# Side-chain swaps in a minibinder against Endonuclease III

The binder covers a largely helical surface of Endonuclease III from the Patescibacteria group, where nonpolar and aromatic side chains lie among charged ones, with loops alongside. The binder itself is a 63-residue miniprotein with three helices.

Target sequence: MFTRHDLAMRQYKEVLKRLRSRYTDPAMIDFGNAEDTLIATLLSARTTDVQVVKIYPALRKAFPTLTDFANAPLSQIEKKLSTIGLYRQKAKAIKELSRILLERYGGHVPKTMEELVTLPGVGRKTASCVLAYAYNIPAIAVDTHVFRIAKRLGWAKGKDALAVEKELRHSVPEEFWIAINRAFVPFGREYCKPSKPKCYECPVRDYCPYPQKTKTPPSSTLRS

Starting binder: SKLDEEEIIRALRALFILAMPKGDIELFEKELNNFIKENPDAKKYKDFVLKAFKEKLEYLRNQ

This is the structural model for those sequences.
Amino acid sequence: MFTRHDLAMRQYKEVLKRLRSRYTDPAMIDFGNAEDTLIATLLSARTTDVQVVKIYPALRKAFPTLTDFANAPLSQIEKKLSTIGLYRQKAKAIKELSRILLERYGGHVPKTMEELVTLPGVGRKTASCVLAYAYNIPAIAVDTHVFRIAKRLGWAKGKDALAVEKELRHSVPEEFWIAINRAFVPFGREYCKPSKPKCYECPVRDYCPYPQKTKTPPSSTLRS
Amino acid sequence: SKLDEEEIIRALRALFILAMPKGDIELFEKELNNFIKENPDAKKYKDFVLKAFKEKLEYLRNQ
């Protein structure tokens, strides 16, 4: 037996799970990722952005988690950073800050200036970037696709983007906000179009209350 | 060597993160185009990434 809240929770979880699977990692970028904001910004000290972007994919492939950084021999982290400035100091800082985050902060990046500046290699500039861009980024950028889809799914009723954003921020748990941004643009281009949406093959049709669903393609037989 | 899809996503995330404090959409687009030139498989993300950057800048200015 599900309450109304439980049904709403199940709806956006299932919608976002299916859309995330279809519009997978290639279409999705978590711009507000707090770990990556912390680490990439730390690495950028006295190093060009281009150089950081060059090494960053290989670094995170070798060390996908804070646990991987904390447990790795320092020399292995240094090897991935060897082309950027201050790489020995940065490797040491990343290894130690990863240990501190796991031990004192439950594996989460802290949300206050006071806490962040205690981390090795994290000055006020890096801490400010984490606070401003990881923790104050709206996870839900409401463009025309998000606006249309959220209203069709019954998640929002607002008349403009700000009203819809507020409704989604209120009702959708923060952990799913990135998934909305990741999925709704490509989904709106491929299936949930402004005109003549492809409801008959929509991957989330069974959870969609939109009253004007299309039933069959205009130019195809019912059996294809 | 050629970046796989997860590596491209990590690189685009890092590029976005490092560019946001500068707040310069034209510079960001130039950097994004240079990245795509070196990594053509990233081209499919260009419009999405650029739109997200512009919208984030507008959001931050309105807070």

All structures and binding outcomes here are computed, and none is measured. Every swap is in the binder, and each variant is compared with the parent sequence, the best design up to that point.

## 1. Leu18Tyr

What does Leu18Tyr do in the first helix?

Result: A large predicted loss. Leu18 rests against target Ala40, Asp49 and Val52, whereas the variant has no reliable placement. Tyrosine's hydroxyl may be hard to accommodate in this partly nonpolar site.

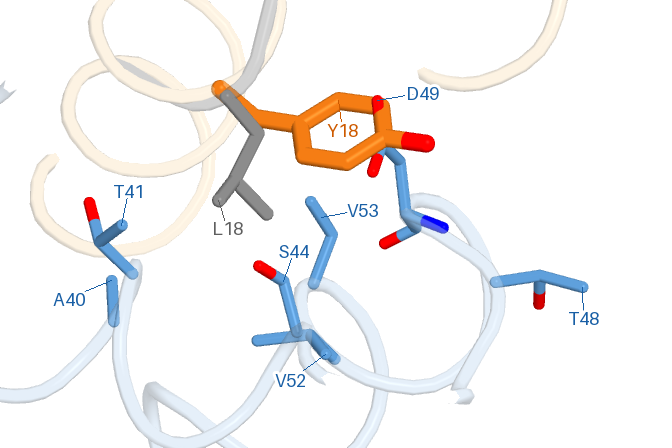
Leu18Tyr overlaid on the earlier pose near target Ala40, Asp49 and Val52, with the old side chain gray, the new one orange and target residues blue. The close-ups each come from a single predicted structure, whose polar contacts are dashed; the discussion ignores those that don't recur across predictions.

## 2. Leu12Phe + Ile17Leu

How does the same helix respond to Leu12Phe + Ile17Leu?

Result: The predicted loss is large. In the parent, Leu12 touches target Ile29, and Ile17 meets target Asp36 and Thr37. Both swaps stay hydrophobic, yet the pose becomes uncertain, and this variant cannot separate their effects.

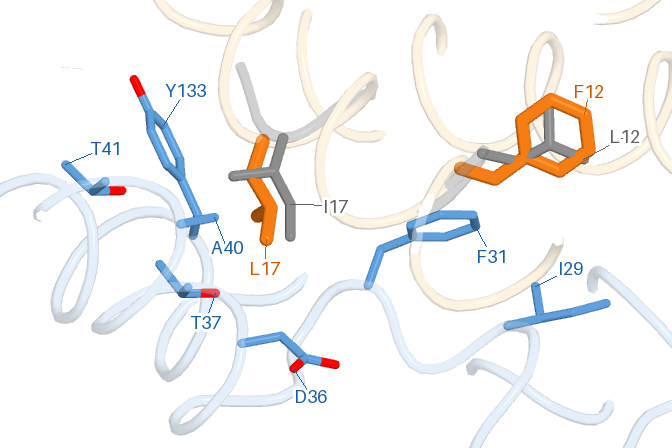
Leu12Phe + Ile17Leu with target Ile29, Phe31, Asp36 and Thr37.

## 3. Lys44Phe

What happens with Lys44Phe, in the third helix?

Result: Another large predicted loss. Lys44 has no consistent contact with the target, and the variant has no dependable pose, so contacts do not explain the outcome.

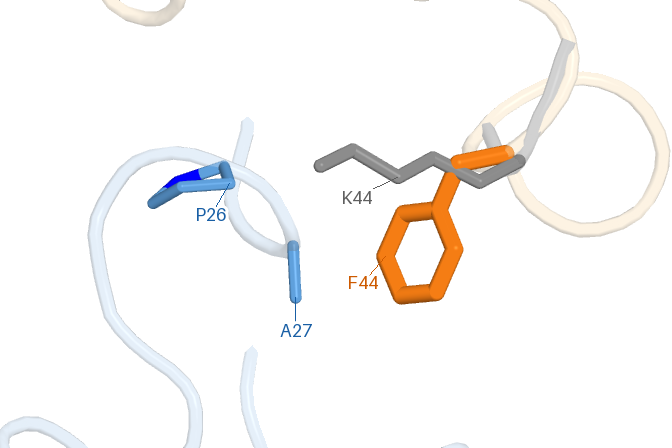
Lys44Phe overlaid on the earlier pose near target Pro26 and Ala27.

## 4. Arg13Lys

Where does exchanging one positive residue for another, Arg13Lys, lead?

Result: To a predicted gain, making this the parent sequence. Arg13 lies against target Ile29, Asp30 and Asp36, hydrogen bonding to the Asp30 backbone and forming a salt bridge with Asp36. Lys13 keeps only the salt bridge and adds packing against target Phe31.

Binder Leu12, Ala14 and Phe16 also pick up target Phe31, Val53 and Gly32, respectively. Binder Leu18 leaves target Ala40, and binder Glu31 no longer crowds the like-charged target Asp49. The benefit may come from this resettling in this particular parent, more than from lysine itself.

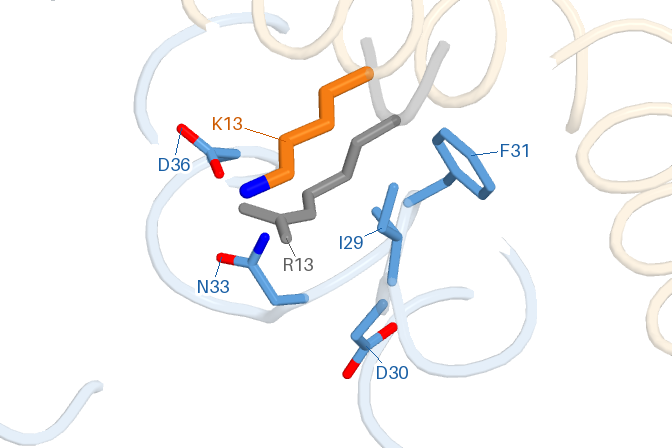
Arg13Lys with target Ile29, Asp30, Phe31 and Asp36.

## 5. Pro21Gln

What follows from Pro21Gln, late in the first helix?

Result: A large loss is predicted. Pro21 sits against target Tyr133. Gln21 retains that contact, reaches target Cys129 and hydrogen bonds to target Thr41. Proline's compact ring or backbone constraint may be worth more than these additions.

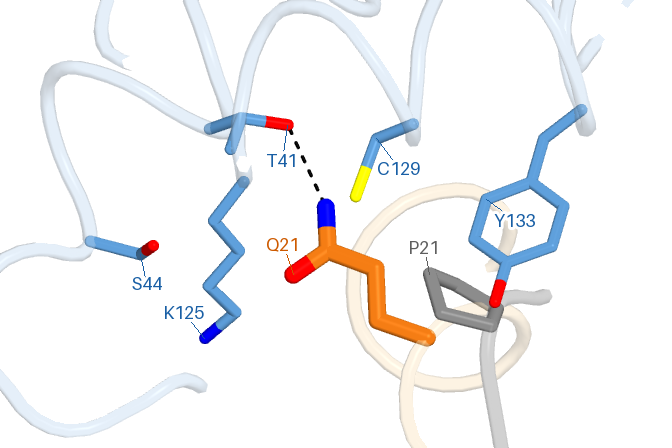
Pro21Gln with target Thr41, Cys129 and Tyr133.

## 6. Phe16Val + Pro21Tyr

How does Phe16Val + Pro21Tyr fare?

Result: It brings a large predicted loss. Val16 keeps target Phe31 but loses Gly32, while Tyr21 trades target Tyr133 for Thr41, Lys125 and Cys129. The pose shifts, bringing binder Glu31 back near target Asp49. Either swap could contribute, though proline's replacement again accompanies a loss.

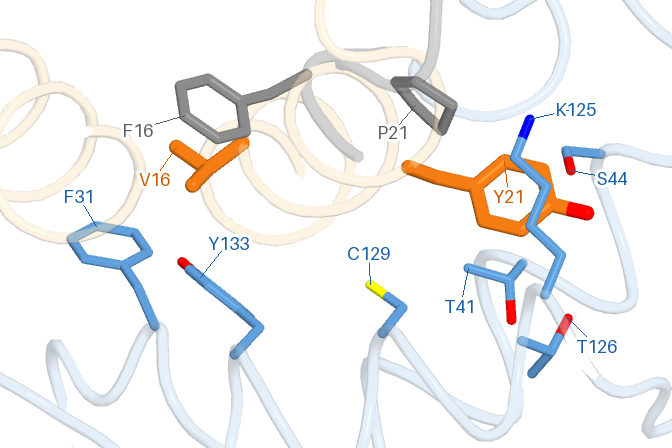
Phe16Val + Pro21Tyr with target Phe31, Thr41, Lys125, Cys129 and Tyr133.

## 7. Ile17Leu

What does Ile17Leu do on its own?

Result: The model predicts a large loss. Ile17 fits against target Gly32, Asp36 and Thr37, but with leucine no trustworthy pose emerges. The two residues are isomers, so the site probably depends on where the side chain branches.

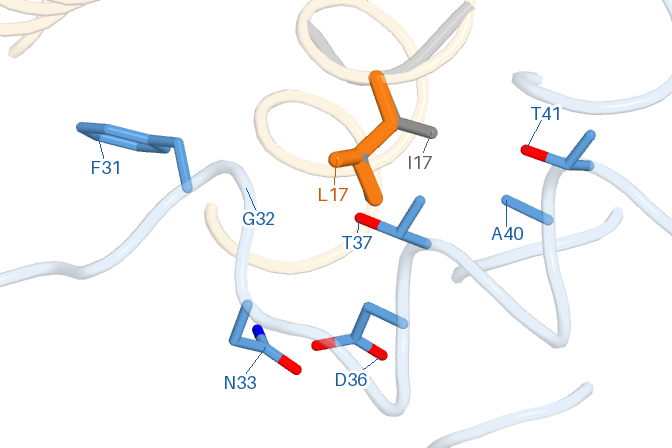
Ile17Leu overlaid on the earlier pose near target Gly32, Asp36 and Thr37.

## 8. Leu15Phe

What comes of putting a ring into the first helix with Leu15Phe?

Result: A large predicted loss. Both side chains touch target Val53, so the contacts offer no explanation. A broad, rigid ring may fit less comfortably than an aliphatic chain.

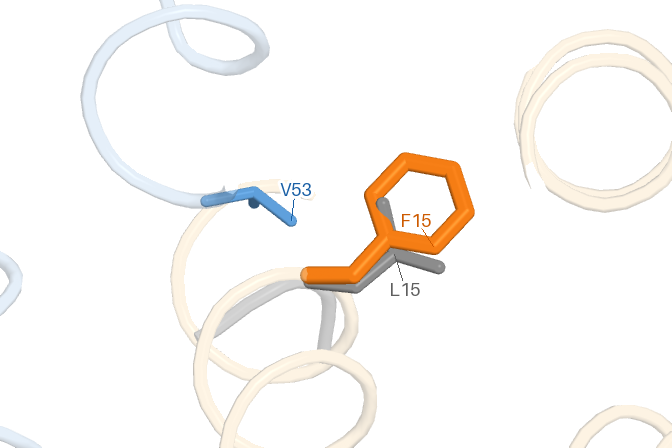
Leu15Phe beside target Val53.

## 9. Lys56Glu

How does the third helix take the charge reversal Lys56Glu?

Result: With a large predicted loss. Lys56 lies along target Tyr133 and hydrogen bonds to its backbone, while the variant cannot be placed with confidence. Glutamate cannot donate a hydrogen bond to a backbone carbonyl, which plausibly removes an anchor.

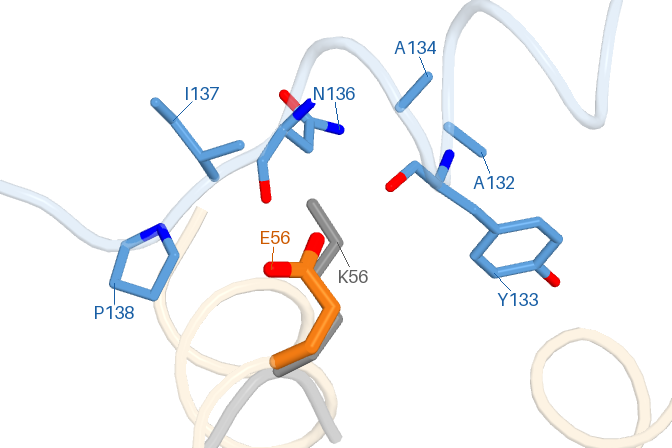
Lys56Glu overlaid on the earlier pose near target Tyr133 and Asn136.

## 10. Arg10Tyr + Phe48Leu

What is the effect of Arg10Tyr + Phe48Leu, in the first and third helices?

Result: A predicted gain, and both swaps enter the parent sequence. Arg10 forms a salt bridge with target Asp36 and touches target Pro57, but also presses against the like-charged target Arg60. Tyr10 instead lies against target Tyr56 and Arg60. Leu48 keeps target Pro26 and exchanges Ala27 for Phe31.

Binder Glu7 loses its salt bridge with target Lys61, and binder Tyr45 leaves target Pro26. Relieved repulsion and better nonpolar packing may outweigh these costs, but neither swap can be credited alone.

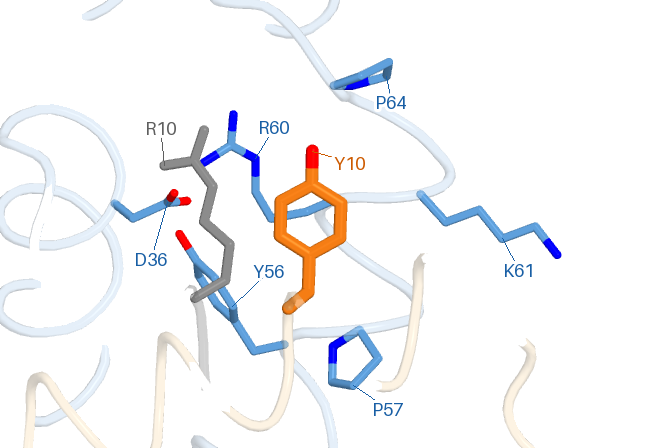
Arg10Tyr with target Asp36, Tyr56, Pro57 and Arg60.

## 11. Ala14Phe

What happens when Ala14Phe enlarges a small side chain in the first helix?

Result: The variant shows a predicted loss. Ala14 touches target Val53 and Tyr56, and Phe14 additionally reaches Ala40, Asp49 and Val52. Binder Leu18 moves from target Val52 to Ala40, suggesting that the ring competes for its neighbor's space.

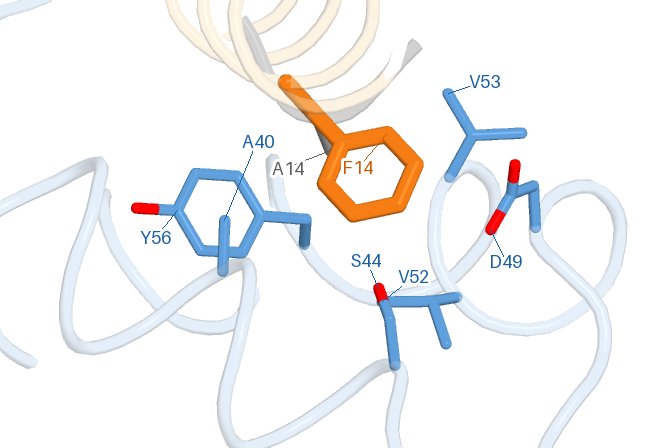
Ala14Phe with target Ala40, Asp49, Val52, Val53 and Tyr56.

## 12. Leu48Glu + Lys56Ile

How do Leu48Glu + Lys56Ile affect the third helix?

Result: Together they give a predicted loss. Glu48 keeps target Pro26 but trades Phe31 for Ala27. Ile56 has no lasting target contact, whereas Lys56 hydrogen bonds to target Asn136 and the Tyr133 backbone. Charge beside a nonpolar patch and the missing hydrogen bonds could both matter, even though binder Glu7 regains its salt bridge.

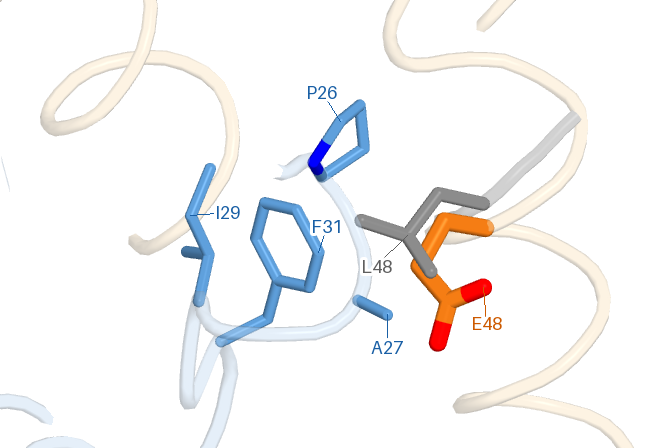
Leu48Glu with target Pro26, Ala27 and Phe31.

## 13. Ile17Tyr

What does the aromatic swap Ile17Tyr bring?

Result: A large predicted loss. Ile17 now nestles against target Asp36, Thr37 and Ala40. Tyr17 gives up Ala40 and hydrogen bonds to the target backbone from Asp30 to Asn33. Meanwhile binder Leu12, Phe16 and Tyr45 lose target Phe31, Gly32 and Ile29, respectively. The new bonds seem to come at the expense of packing along this loop.

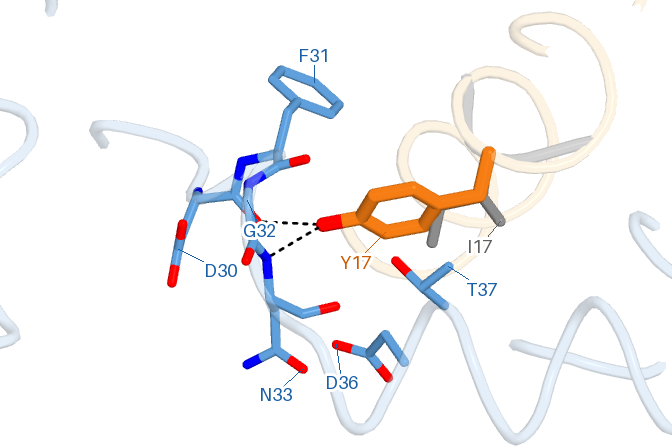
Ile17Tyr with target Asp30 to Asn33, Asp36 and Thr37, the old binder overlaid on the new pose.

## 14. Tyr10Glu + Ile17Met

How does the first helix fare with Tyr10Glu + Ile17Met?

Result: The outcome is a large predicted loss. Glu10 touches target Pro57 and Arg60, but leaves Tyr56 and brings negative charge near Asp36. Met17 keeps target Asp36 and Thr37 while trading Ala40 for Gly32. Charge repulsion and the loss of isoleucine's shape are both plausible causes.

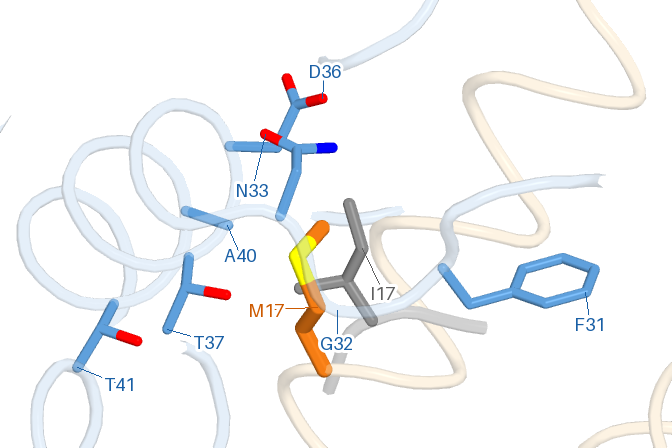
Ile17Met with target Gly32, Asp36, Thr37 and Ala40.

## 15. Lys13Arg

What does restoring arginine, Lys13Arg, do in the current parent?

Result: Essentially no predicted change, so Lys13 stays. Arg13 keeps the contact with target Phe31 and the salt bridge to target Asp36, and recovers the hydrogen bond to the Asp30 backbone. Binder Ile9 and Ile17 lose target Ile29 and Ala40, respectively. Lysine's earlier advantage apparently depends on the surrounding sequence.

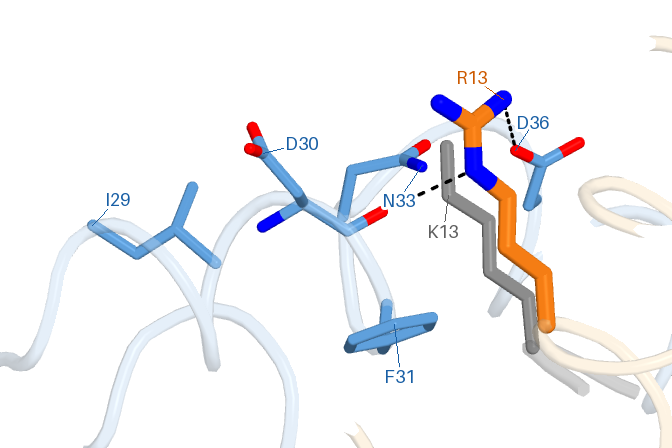
Lys13Arg with target Asp30, Phe31 and Asp36.

## 16. Phe16Val + Tyr59Phe

What follows when Phe16Val + Tyr59Phe trims side chains in the first and third helices?

Result: A loss is predicted. Val16 again holds target Phe31 and drops Gly32, while Phe59 touches target Asn136 just as Tyr59 does. Reduced packing at position 16 is the visible change, but the missing hydroxyl cannot be ruled out.

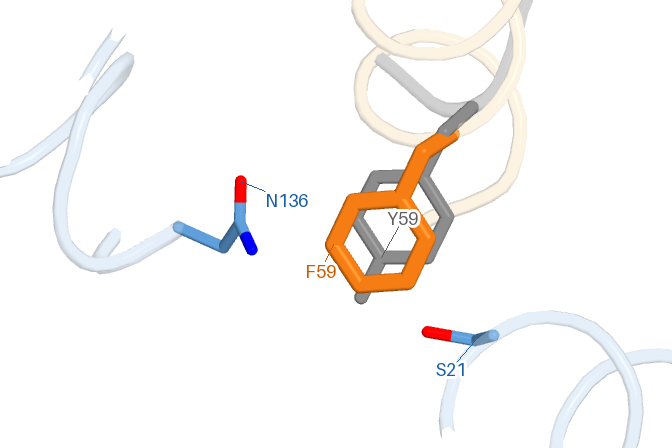
Tyr59Phe with target Ser21 and Asn136, the old binder overlaid on the new pose.

## 17. Leu18Phe

How does Leu18Phe compare with the parent?

Result: The prediction is about level, and Leu18 is retained. Leucine touches target Asp49 and Val52, and phenylalanine adds Ala40, Ser44 and Val53 without a predicted benefit. A ring evidently can fit, which points to the hydroxyl as tyrosine's problem, although that variant has a different parent.

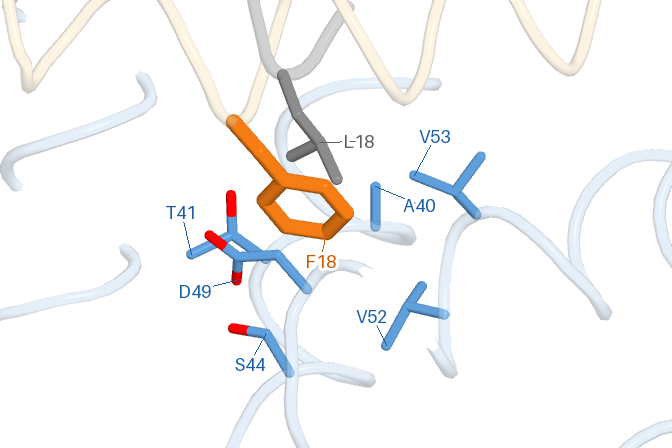
Leu18Phe with target Ala40, Ser44, Asp49, Val52 and Val53.

## 18. Leu15Met

What does the unbranched chain of Leu15Met do?

Result: Predicted binding is about unchanged, and the parent keeps Leu15. Methionine meets target Val53 as leucine does. Its flexibility may let it fit where phenylalanine's ring does not.

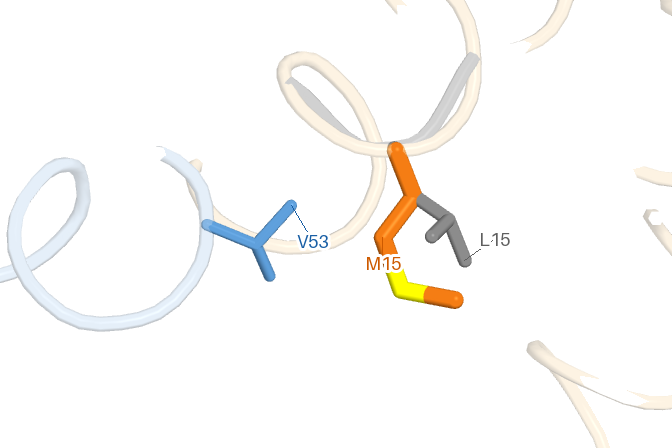
Leu15Met beside target Val53.

## The final design

The best design comes from variant 10 and carries Arg10Tyr + Arg13Lys + Phe48Leu. It shows a large predicted gain over the start, with a confidently modelled interface.

Final binder: SKLDEEEIIYALKALFILAMPKGDIELFEKELNNFIKENPDAKKYKDLVLKAFKEKLEYLRNQ

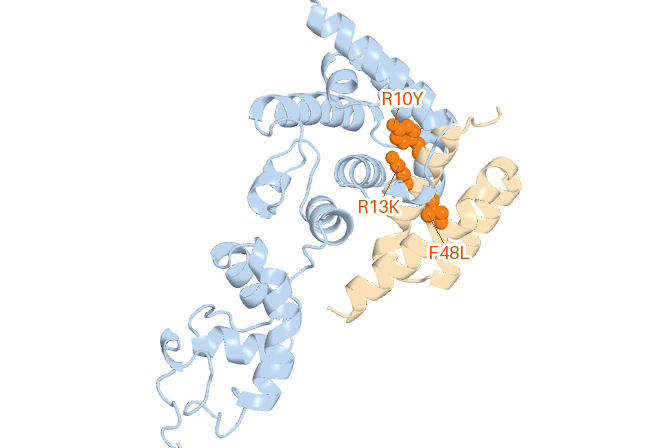
The whole final complex, with the target pale blue, the binder pale orange and side chains that differ from the start as orange spheres.

## What this target wants

The first helix carries most of the interface. The predictions favor isoleucine at binder position 17 against target Asp36, Thr37 and Ala40, proline at 21 against target Tyr133, and a small alanine at 14. Position 13 suits lysine or arginine, paired with target Asp36. Position 15 accepts leucine or methionine, and 18 accepts leucine or phenylalanine. Binder Leu12 and Phe16 cover target Phe31, though neither is tested alone.

In the third helix, the predictions favor Lys56, which hydrogen bonds to target Asn136 and the Tyr133 backbone. They also favor, as a pair, Leu48 beside target Pro26 and Phe31 and the first helix's Tyr10 beside target Tyr56 and Arg60.

They argue against phenylalanine at binder positions 14, 15 and 44, tyrosine at 18, glutamate at 56, and replacing Ile17 or Pro21. Glutamate at 10 or 48 is also suspect, on evidence from paired swaps only. Across these variants, extra contacts or hydrogen bonds do not by themselves improve predicted binding, and preserving the fit of neighboring residues appears to matter more.